User: The target is hypoxanthine phosphoribosyltransferase from Micromonosporaceae.
Target sequence: MDADHVADDLESVLLTEDQIRARVQAVAAEIGKDYADRDIVLVGVLGGAATFTVDLARALESQVEIDWMAIRSYTTGKRASGSVRLLKDLDLDIADRDVIIVETVIQTGLTMSWLIANLRQRGPASIAVAALLRKPDTPEFGVPTYIGFDVPDGLIVGYGLDYRGHYRNLRCAAVLAPHTVR
Starting minibinder: SPDEYFVVKLVGPGAEEFMLALYYIMRKQGLEVDIEMPPNEKGEHVHSVAVDTAREDLEEYIAETKRRLQ
All structures and binding outcomes here are computational predictions, and none has been measured.

The first trial changes the binder's Tyr5 to Arg. Tyr5 sits in the first strand and has no consistent contact with the target. Is this variant predicted to bind better or worse than the starting design?

Advisor: Much better, and it becomes the running best. Arg5 has no consistent target contact either, but the interface changes elsewhere. The binder's His47 gains a hydrogen bond to the target's Trp114, while binder Asp34 loses its salt bridge with target Arg85 and binder Met37 loses contact with target Val84. The effect is presumably indirect, and these changes do not clearly explain its size.

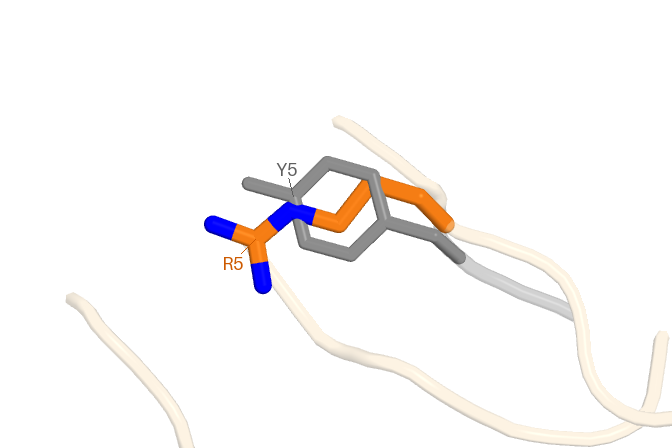
Tyr5 to Arg, with no target residue near enough to draw; close-ups show the old side chain in gray, the new one in orange and target residues in blue. Dashes in these pictures mark polar contacts in a single prediction; the text goes by what most predictions agree on, which may be fewer bonds.

User: In the binder's first helix, Tyr23 rests against the target's Leu86 and hydrogen bonds to its Asp89. True or false: Tyr23 to Arg strengthens predicted binding.

Advisor: False; predicted binding gets much weaker, and Tyr23 stays. The variant has no reliable bound arrangement, so there are no new contacts to describe. Arginine could in principle pair with Asp89, but a flexible, charged chain is probably a poor replacement for a flat ring against Leu86.

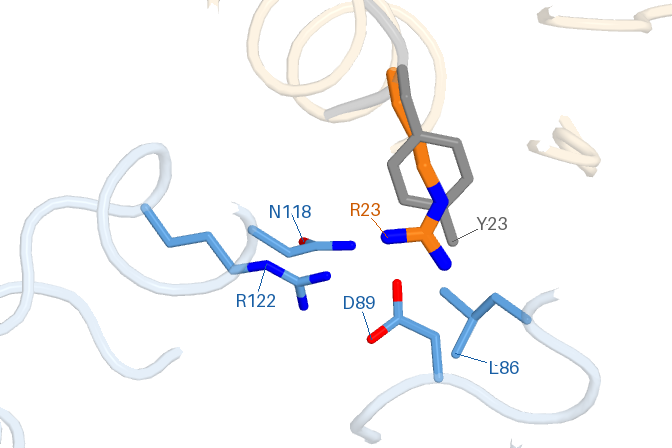
Tyr23 to Arg, overlaid on the earlier design's pose, with target Leu86, Asp89, Asn118 and Arg122.

User: Summarise the predicted consequence of Tyr23 to Ala, at that same position against the target's Leu86 and Asp89.

Advisor: Greatly reduced binding is predicted, so the running best stands. Again the binder cannot be placed on the target with confidence. Alanine removes both the ring and the hydroxyl, which suggests that tyrosine makes a real contribution here, though it does not show which part matters more.

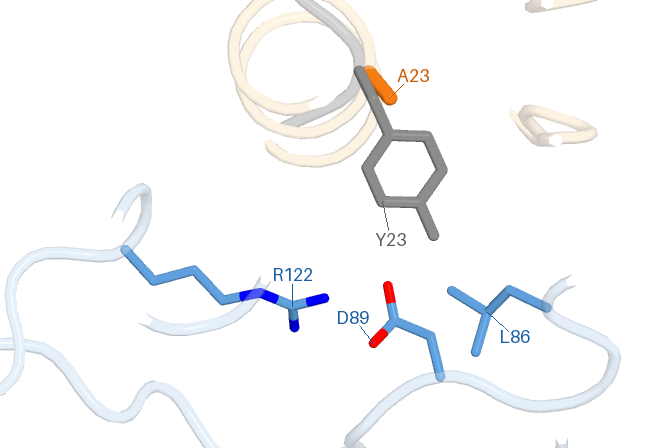
Tyr23 to Ala, with target Leu86, Asp89 and Arg122.

User: Ile35, in the binder's second strand, forms a backbone hydrogen bond with the target's Leu86, and its side chain lies against Leu86 and Trp114. Does Ile35 to Leu favour or disfavour binding in the model?

Advisor: It strongly disfavours predicted binding and is not kept. Leu35 has the same backbone bond and touches the same residues. Elsewhere, binder Met37 regains contact with target Val84, and binder His47 loses its bond to Trp114. These contacts do not readily explain so large a drop. Isoleucine branches next to the backbone, which suits a strand, and its shape may fit this hydrophobic patch more closely.

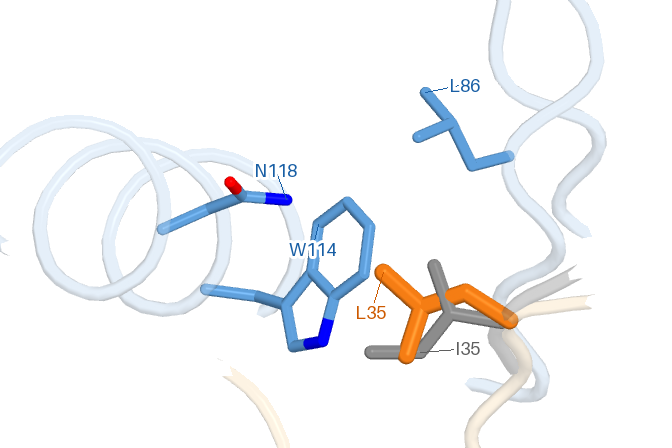
Ile35 to Leu, with target Leu86, Trp114 and Asn118.

User: Next along that strand, the binder's Glu36 lies against the target's Arg85. Would Glu36 to Ile be expected to tighten or loosen the grip?

Advisor: Loosen it considerably, by prediction, so Glu36 stays. No dependable complex emerges. Although glutamate makes no salt bridge in the model, its negative charge probably suits the positive Arg85, and a hydrophobic isoleucine offers nothing equivalent.

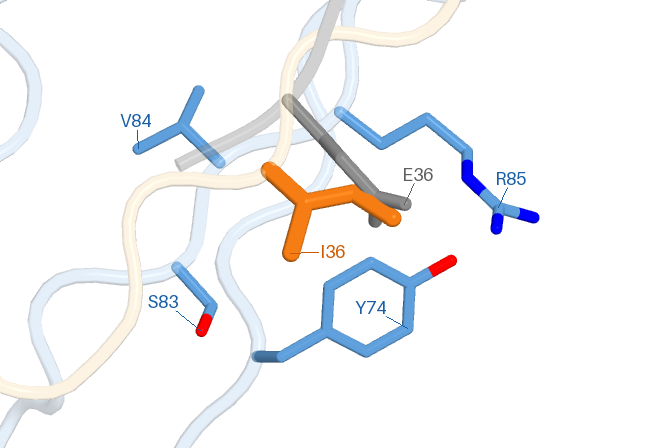
Glu36 to Ile, with target Tyr74, Ser83, Val84 and Arg85.

User: Tyr24, in the binder's first helix, leans on the target's Arg122. Is the Tyr24 to Arg variant predicted to bind better or worse than the running best?

Advisor: Much worse, and it is set aside. The prediction does not settle on a bound position. An aromatic ring can lie favourably against an arginine side chain, whereas this substitution would bring two positive charges together, a plausible cause of the loss.

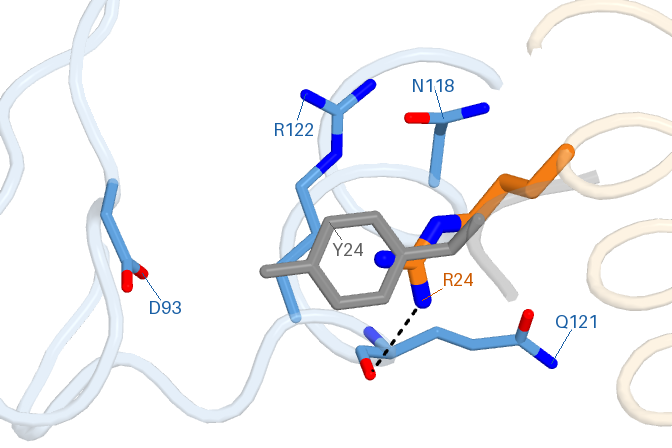
Tyr24 to Arg, with target Asp93, Asn118, Gln121 and Arg122.

User: Leu20, on the same binder helix, touches the target's helix at Trp114, Ala117 and Asn118. True or false: Leu20 to His strengthens predicted binding.

Advisor: True, predicted binding improves, and the design with Arg5 and His20 becomes the running best. His20 keeps leucine's contacts, reaches the target's Gln121 and hydrogen bonds to Asn118. This patch is partly polar, so a compact ring that can both pack and form a hydrogen bond probably suits it better than a purely hydrophobic group. The bond from binder His47 to Trp114 disappears, so that bond is evidently not required for a favourable prediction.

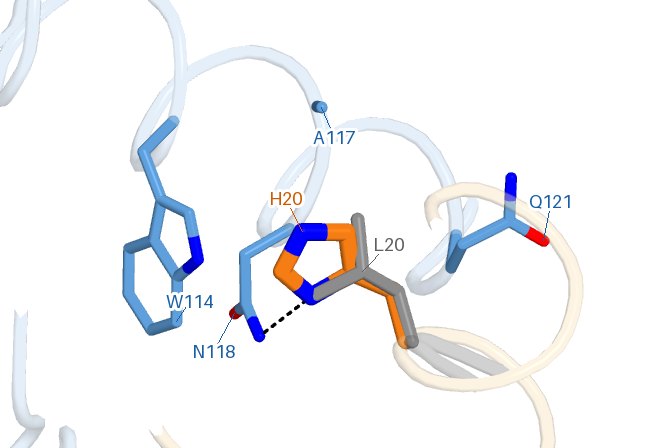
Leu20 to His, with target Trp114, Ala117, Asn118 and Gln121.

User: In this running best, the binder's Tyr23 touches the target's Leu86 and Asp89 and still hydrogen bonds to Asp89. What does Tyr23 to Asn mean for predicted binding?

Advisor: Sharply reduced binding in the model, and the substitution is dropped. There is no trustworthy pose to inspect. Asparagine can donate a hydrogen bond, but it is probably too short to reach Asp89 as tyrosine does, and it offers little surface to Leu86.

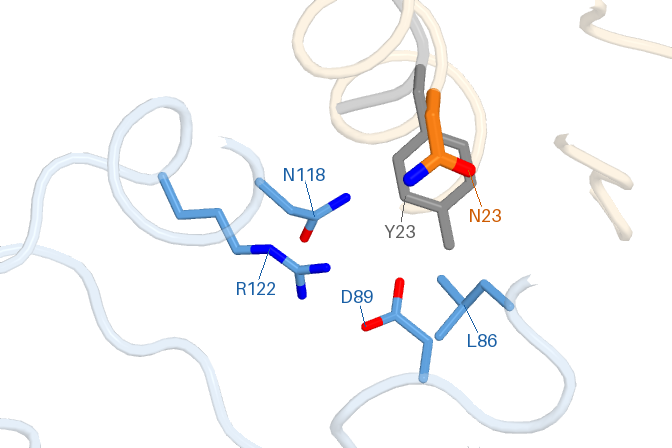
Tyr23 to Asn, with target Leu86, Asp89, Asn118 and Arg122.

User: The next trial repeats Tyr23 to Ala, now with His20 present, removing the same contacts with the target's Leu86 and Asp89. Comment on whether that favours or disfavours predicted binding.

Advisor: It strongly disfavours predicted binding here too, and Tyr23 is retained. The bound arrangement is once more uncertain, so His20 does not make up for the missing tyrosine. Arginine, asparagine and alanine all fare badly, consistent with a site that needs a ring and a well-placed hydrogen bond donor together.

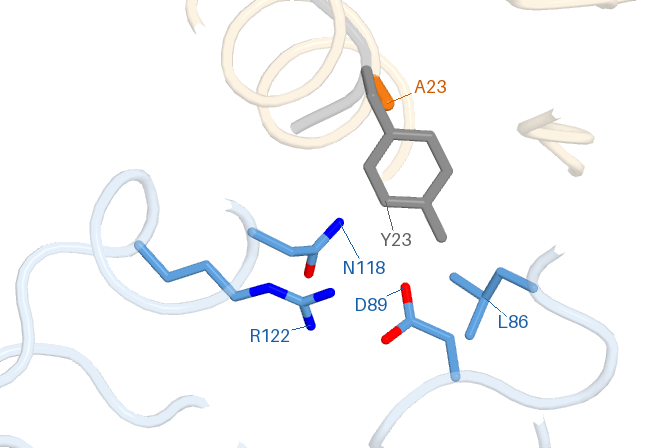
Tyr23 to Ala in the His20 design, with target Leu86, Asp89, Asn118 and Arg122.

User: The binder's His20 nestles among the target's Trp114, Ala117, Asn118 and Gln121, with a hydrogen bond to Asn118. Would His20 to Tyr tighten or loosen the modelled grip?

Advisor: Loosen it greatly, according to the prediction, so His20 stays. The variant finds no convincing placement. Leucine and histidine are both accommodated here, which suggests that tyrosine is too large for the space against the target's helix.

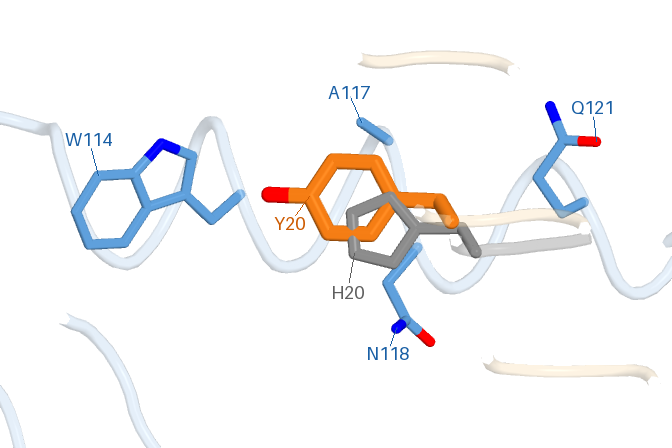
His20 to Tyr, with target Trp114, Ala117, Asn118 and Gln121.

User: Gly43, in the binder's third strand, only grazes the target's Ser81. Should I expect Gly43 to Lys to bind better or worse than the running best?

Advisor: Much worse, by prediction, and it is not carried forward. No reliable complex is found, and the loss of such a faint contact does not explain that. Glycine may allow a backbone shape that the binder needs, or lysine may crowd the target's loop around Ser81.

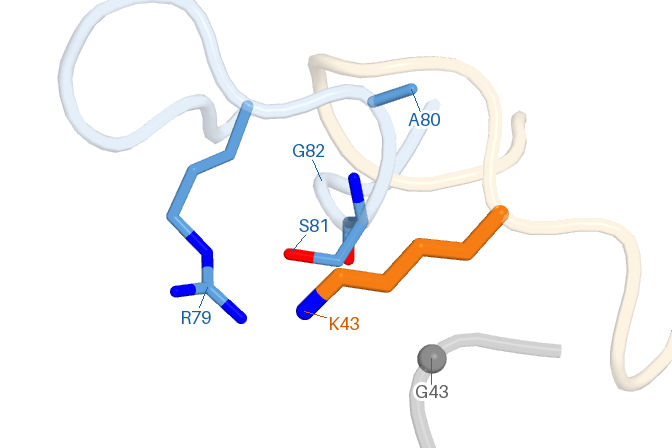
Gly43 to Lys, overlaid on the earlier design's pose, with target Arg79, Ala80, Ser81 and Gly82.

User: Back at the binder's Glu36, which rests on the target's Arg85, true or false: Glu36 to Asp strengthens predicted binding.

Advisor: False; predicted binding is essentially unchanged, and the running best keeps Glu36. Asp36 also lies against Arg85. Taken with the large loss for isoleucine, this suggests that an acidic or at least polar side chain matters more here than its exact length.

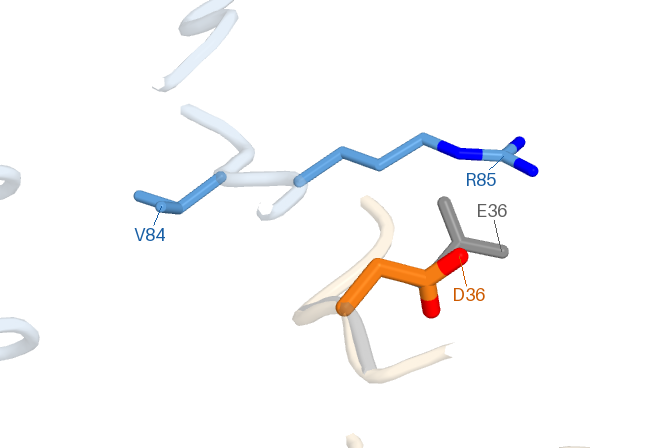
Glu36 to Asp, with target Val84 and Arg85.

User: The binder's Ile35 still has its backbone bond to the target's Leu86 and its side chain against Leu86 and Trp114. Summarise the predicted effect of Ile35 to Tyr.

Advisor: Much weaker binding is predicted, so Ile35 stays. The binder shifts on the target: Tyr35 still touches Trp114, but its backbone now bonds to Val84 instead of Leu86. Binder Tyr23 moves onto Trp114, losing its contact with Leu86 and its bond to Asp89, and His20 loses its bond to Asn118. Binder Arg27 now meets target Leu86, and Glu36 meets target Ser83. The bulky ring probably cannot fit where isoleucine sits, forcing a different strand pairing that costs useful contacts along the helix.

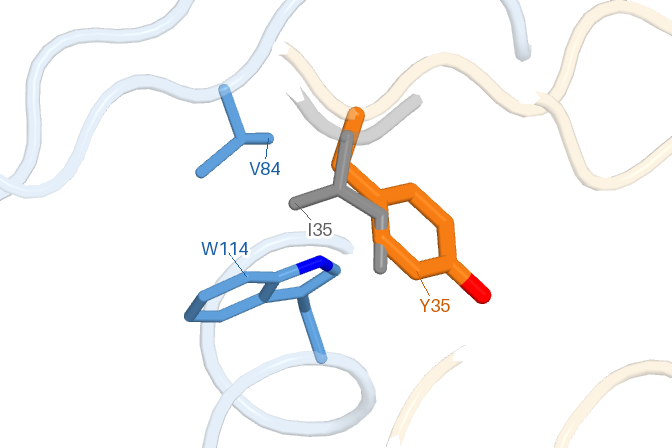
Ile35 to Tyr, with the old binder overlaid on the new pose and target Val84 and Trp114 shown.

User: Does Ile35 to Gln, at that same spot against the target's Leu86 and Trp114, favour or disfavour predicted binding?

Advisor: It disfavours predicted binding, though less severely than leucine or tyrosine, and is not kept. Gln35 preserves the backbone bond to Leu86 and the contact with Trp114. It adds a hydrogen bond to the target's Asn118 but no longer packs against Leu86, and the new bond apparently does not repay that loss. Since leucine also fares badly, the site seems to favour isoleucine's particular shape as well as its hydrophobicity.

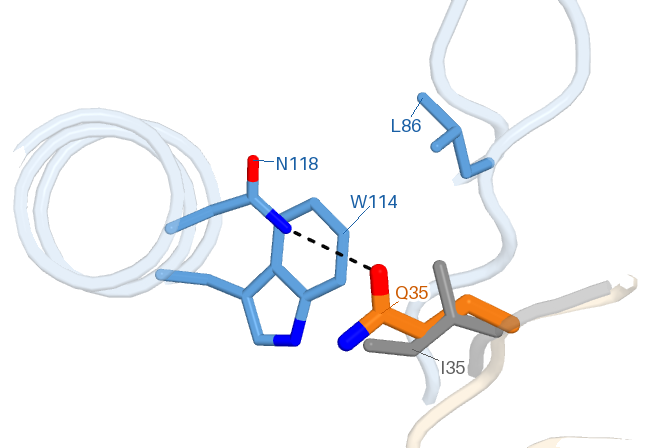
Ile35 to Gln, with target Leu86, Trp114 and Asn118.

User: Ala21, in the binder's first helix, touches the target's Gln121. Would Ala21 to Lys tighten or loosen the predicted grip?

Advisor: Neither, likely; the prediction is about the same, and Ala21 stays. Lys21 touches Gln121 and hydrogen bonds to its backbone, while the binder's Arg68 loses its own bond to that backbone. One donor appears to replace another with no net gain.

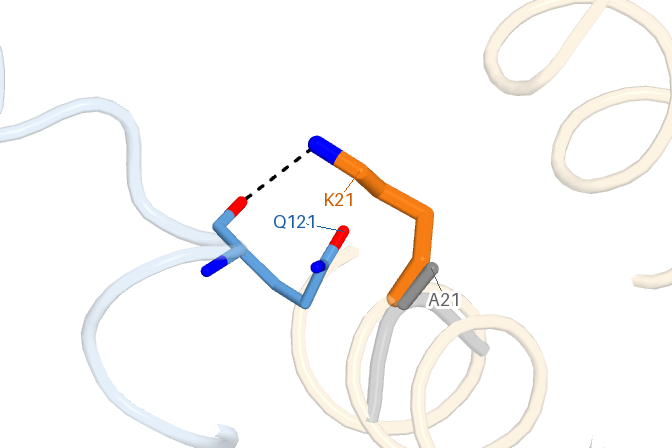
Ala21 to Lys, with target Gln121.

User: Glu17, a turn earlier in that binder helix, just brushes the target's Gln121. Is Glu17 to Ile predicted to bind better or worse than the running best?

Advisor: Neither, it is about the same, so Glu17 remains. Ile17 makes equally slight contact with Gln121. The position probably lies too far toward the edge of the interface for this swap of charge for hydrophobic surface to matter.

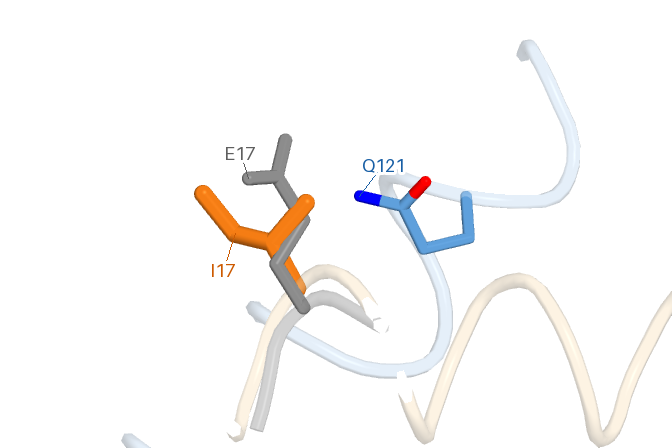
Glu17 to Ile, with target Gln121.

User: Pro38, in the binder's second strand, makes only glancing contact with the target's Ser83. True or false: Pro38 to Thr strengthens predicted binding.

Advisor: True, predicted binding improves, and Thr38 joins the running best. It makes fuller contact with Ser83. Threonine also suits strands well, whereas proline restricts the backbone and lacks an amide hydrogen, so the substitution may help this strand settle alongside the target's.

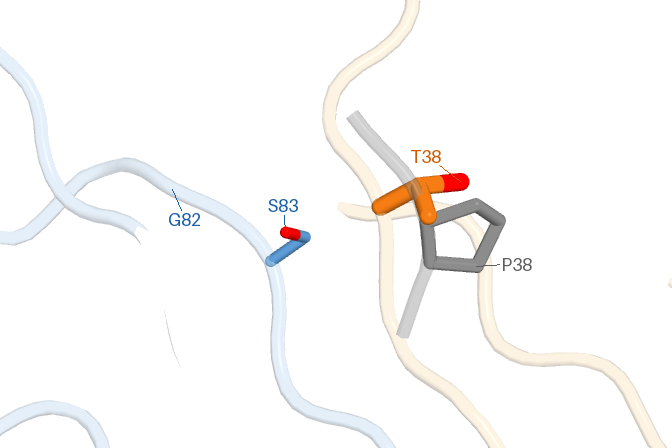
Pro38 to Thr, with target Gly82 and Ser83.

User: Which design is best overall, and what does this target want from a binder?

Advisor: The best design combines Tyr5 to Arg, Leu20 to His and Pro38 to Thr. It is predicted to bind far better than the starting design, with a confidently modelled interface.

Its sequence is: SPDERFVVKLVGPGAEEFMHALYYIMRKQGLEVDIEMTPNEKGEHVHSVAVDTAREDLEEYIAETKRRLQ

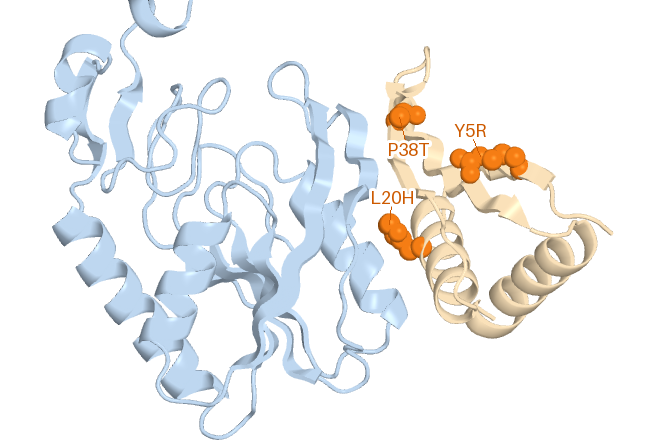
The whole final complex, with the target in pale blue, the binder in pale orange and the side chains that differ from the start as orange spheres.

The predictions favour a binder that pairs a strand with the target's strand and lays a helix across the neighbouring surface. On the strand, binder Ile35 and Met37 make backbone bonds to target Leu86 and Val84, and both side chains touch Trp114, with Met37 also reaching Leu110. Position 35 does best with isoleucine, position 36 with an acidic residue beside target Arg85, and position 38 with threonine against target Ser83.

On the helix, the predictions favour a compact hydrogen-bonding ring at position 20 for target Asn118, tyrosine at 23 for Leu86 and Asp89, and tyrosine at 24 against Gln121 and Arg122. Binder Arg27 forms a salt bridge with Asp89, although it also lies near the like charge of Arg122 and is not varied in these trials. Positions 17 and 21 tolerate the substitutions tried, and arginine is favoured at position 5 without any consistent target contact.

The predictions argue against bulky rings at 20 or 35, leucine or glutamine at 35, isoleucine at 36, lysine in place of Gly43, arginine at 24 facing the target's Arg122, and giving up the tyrosine at 23.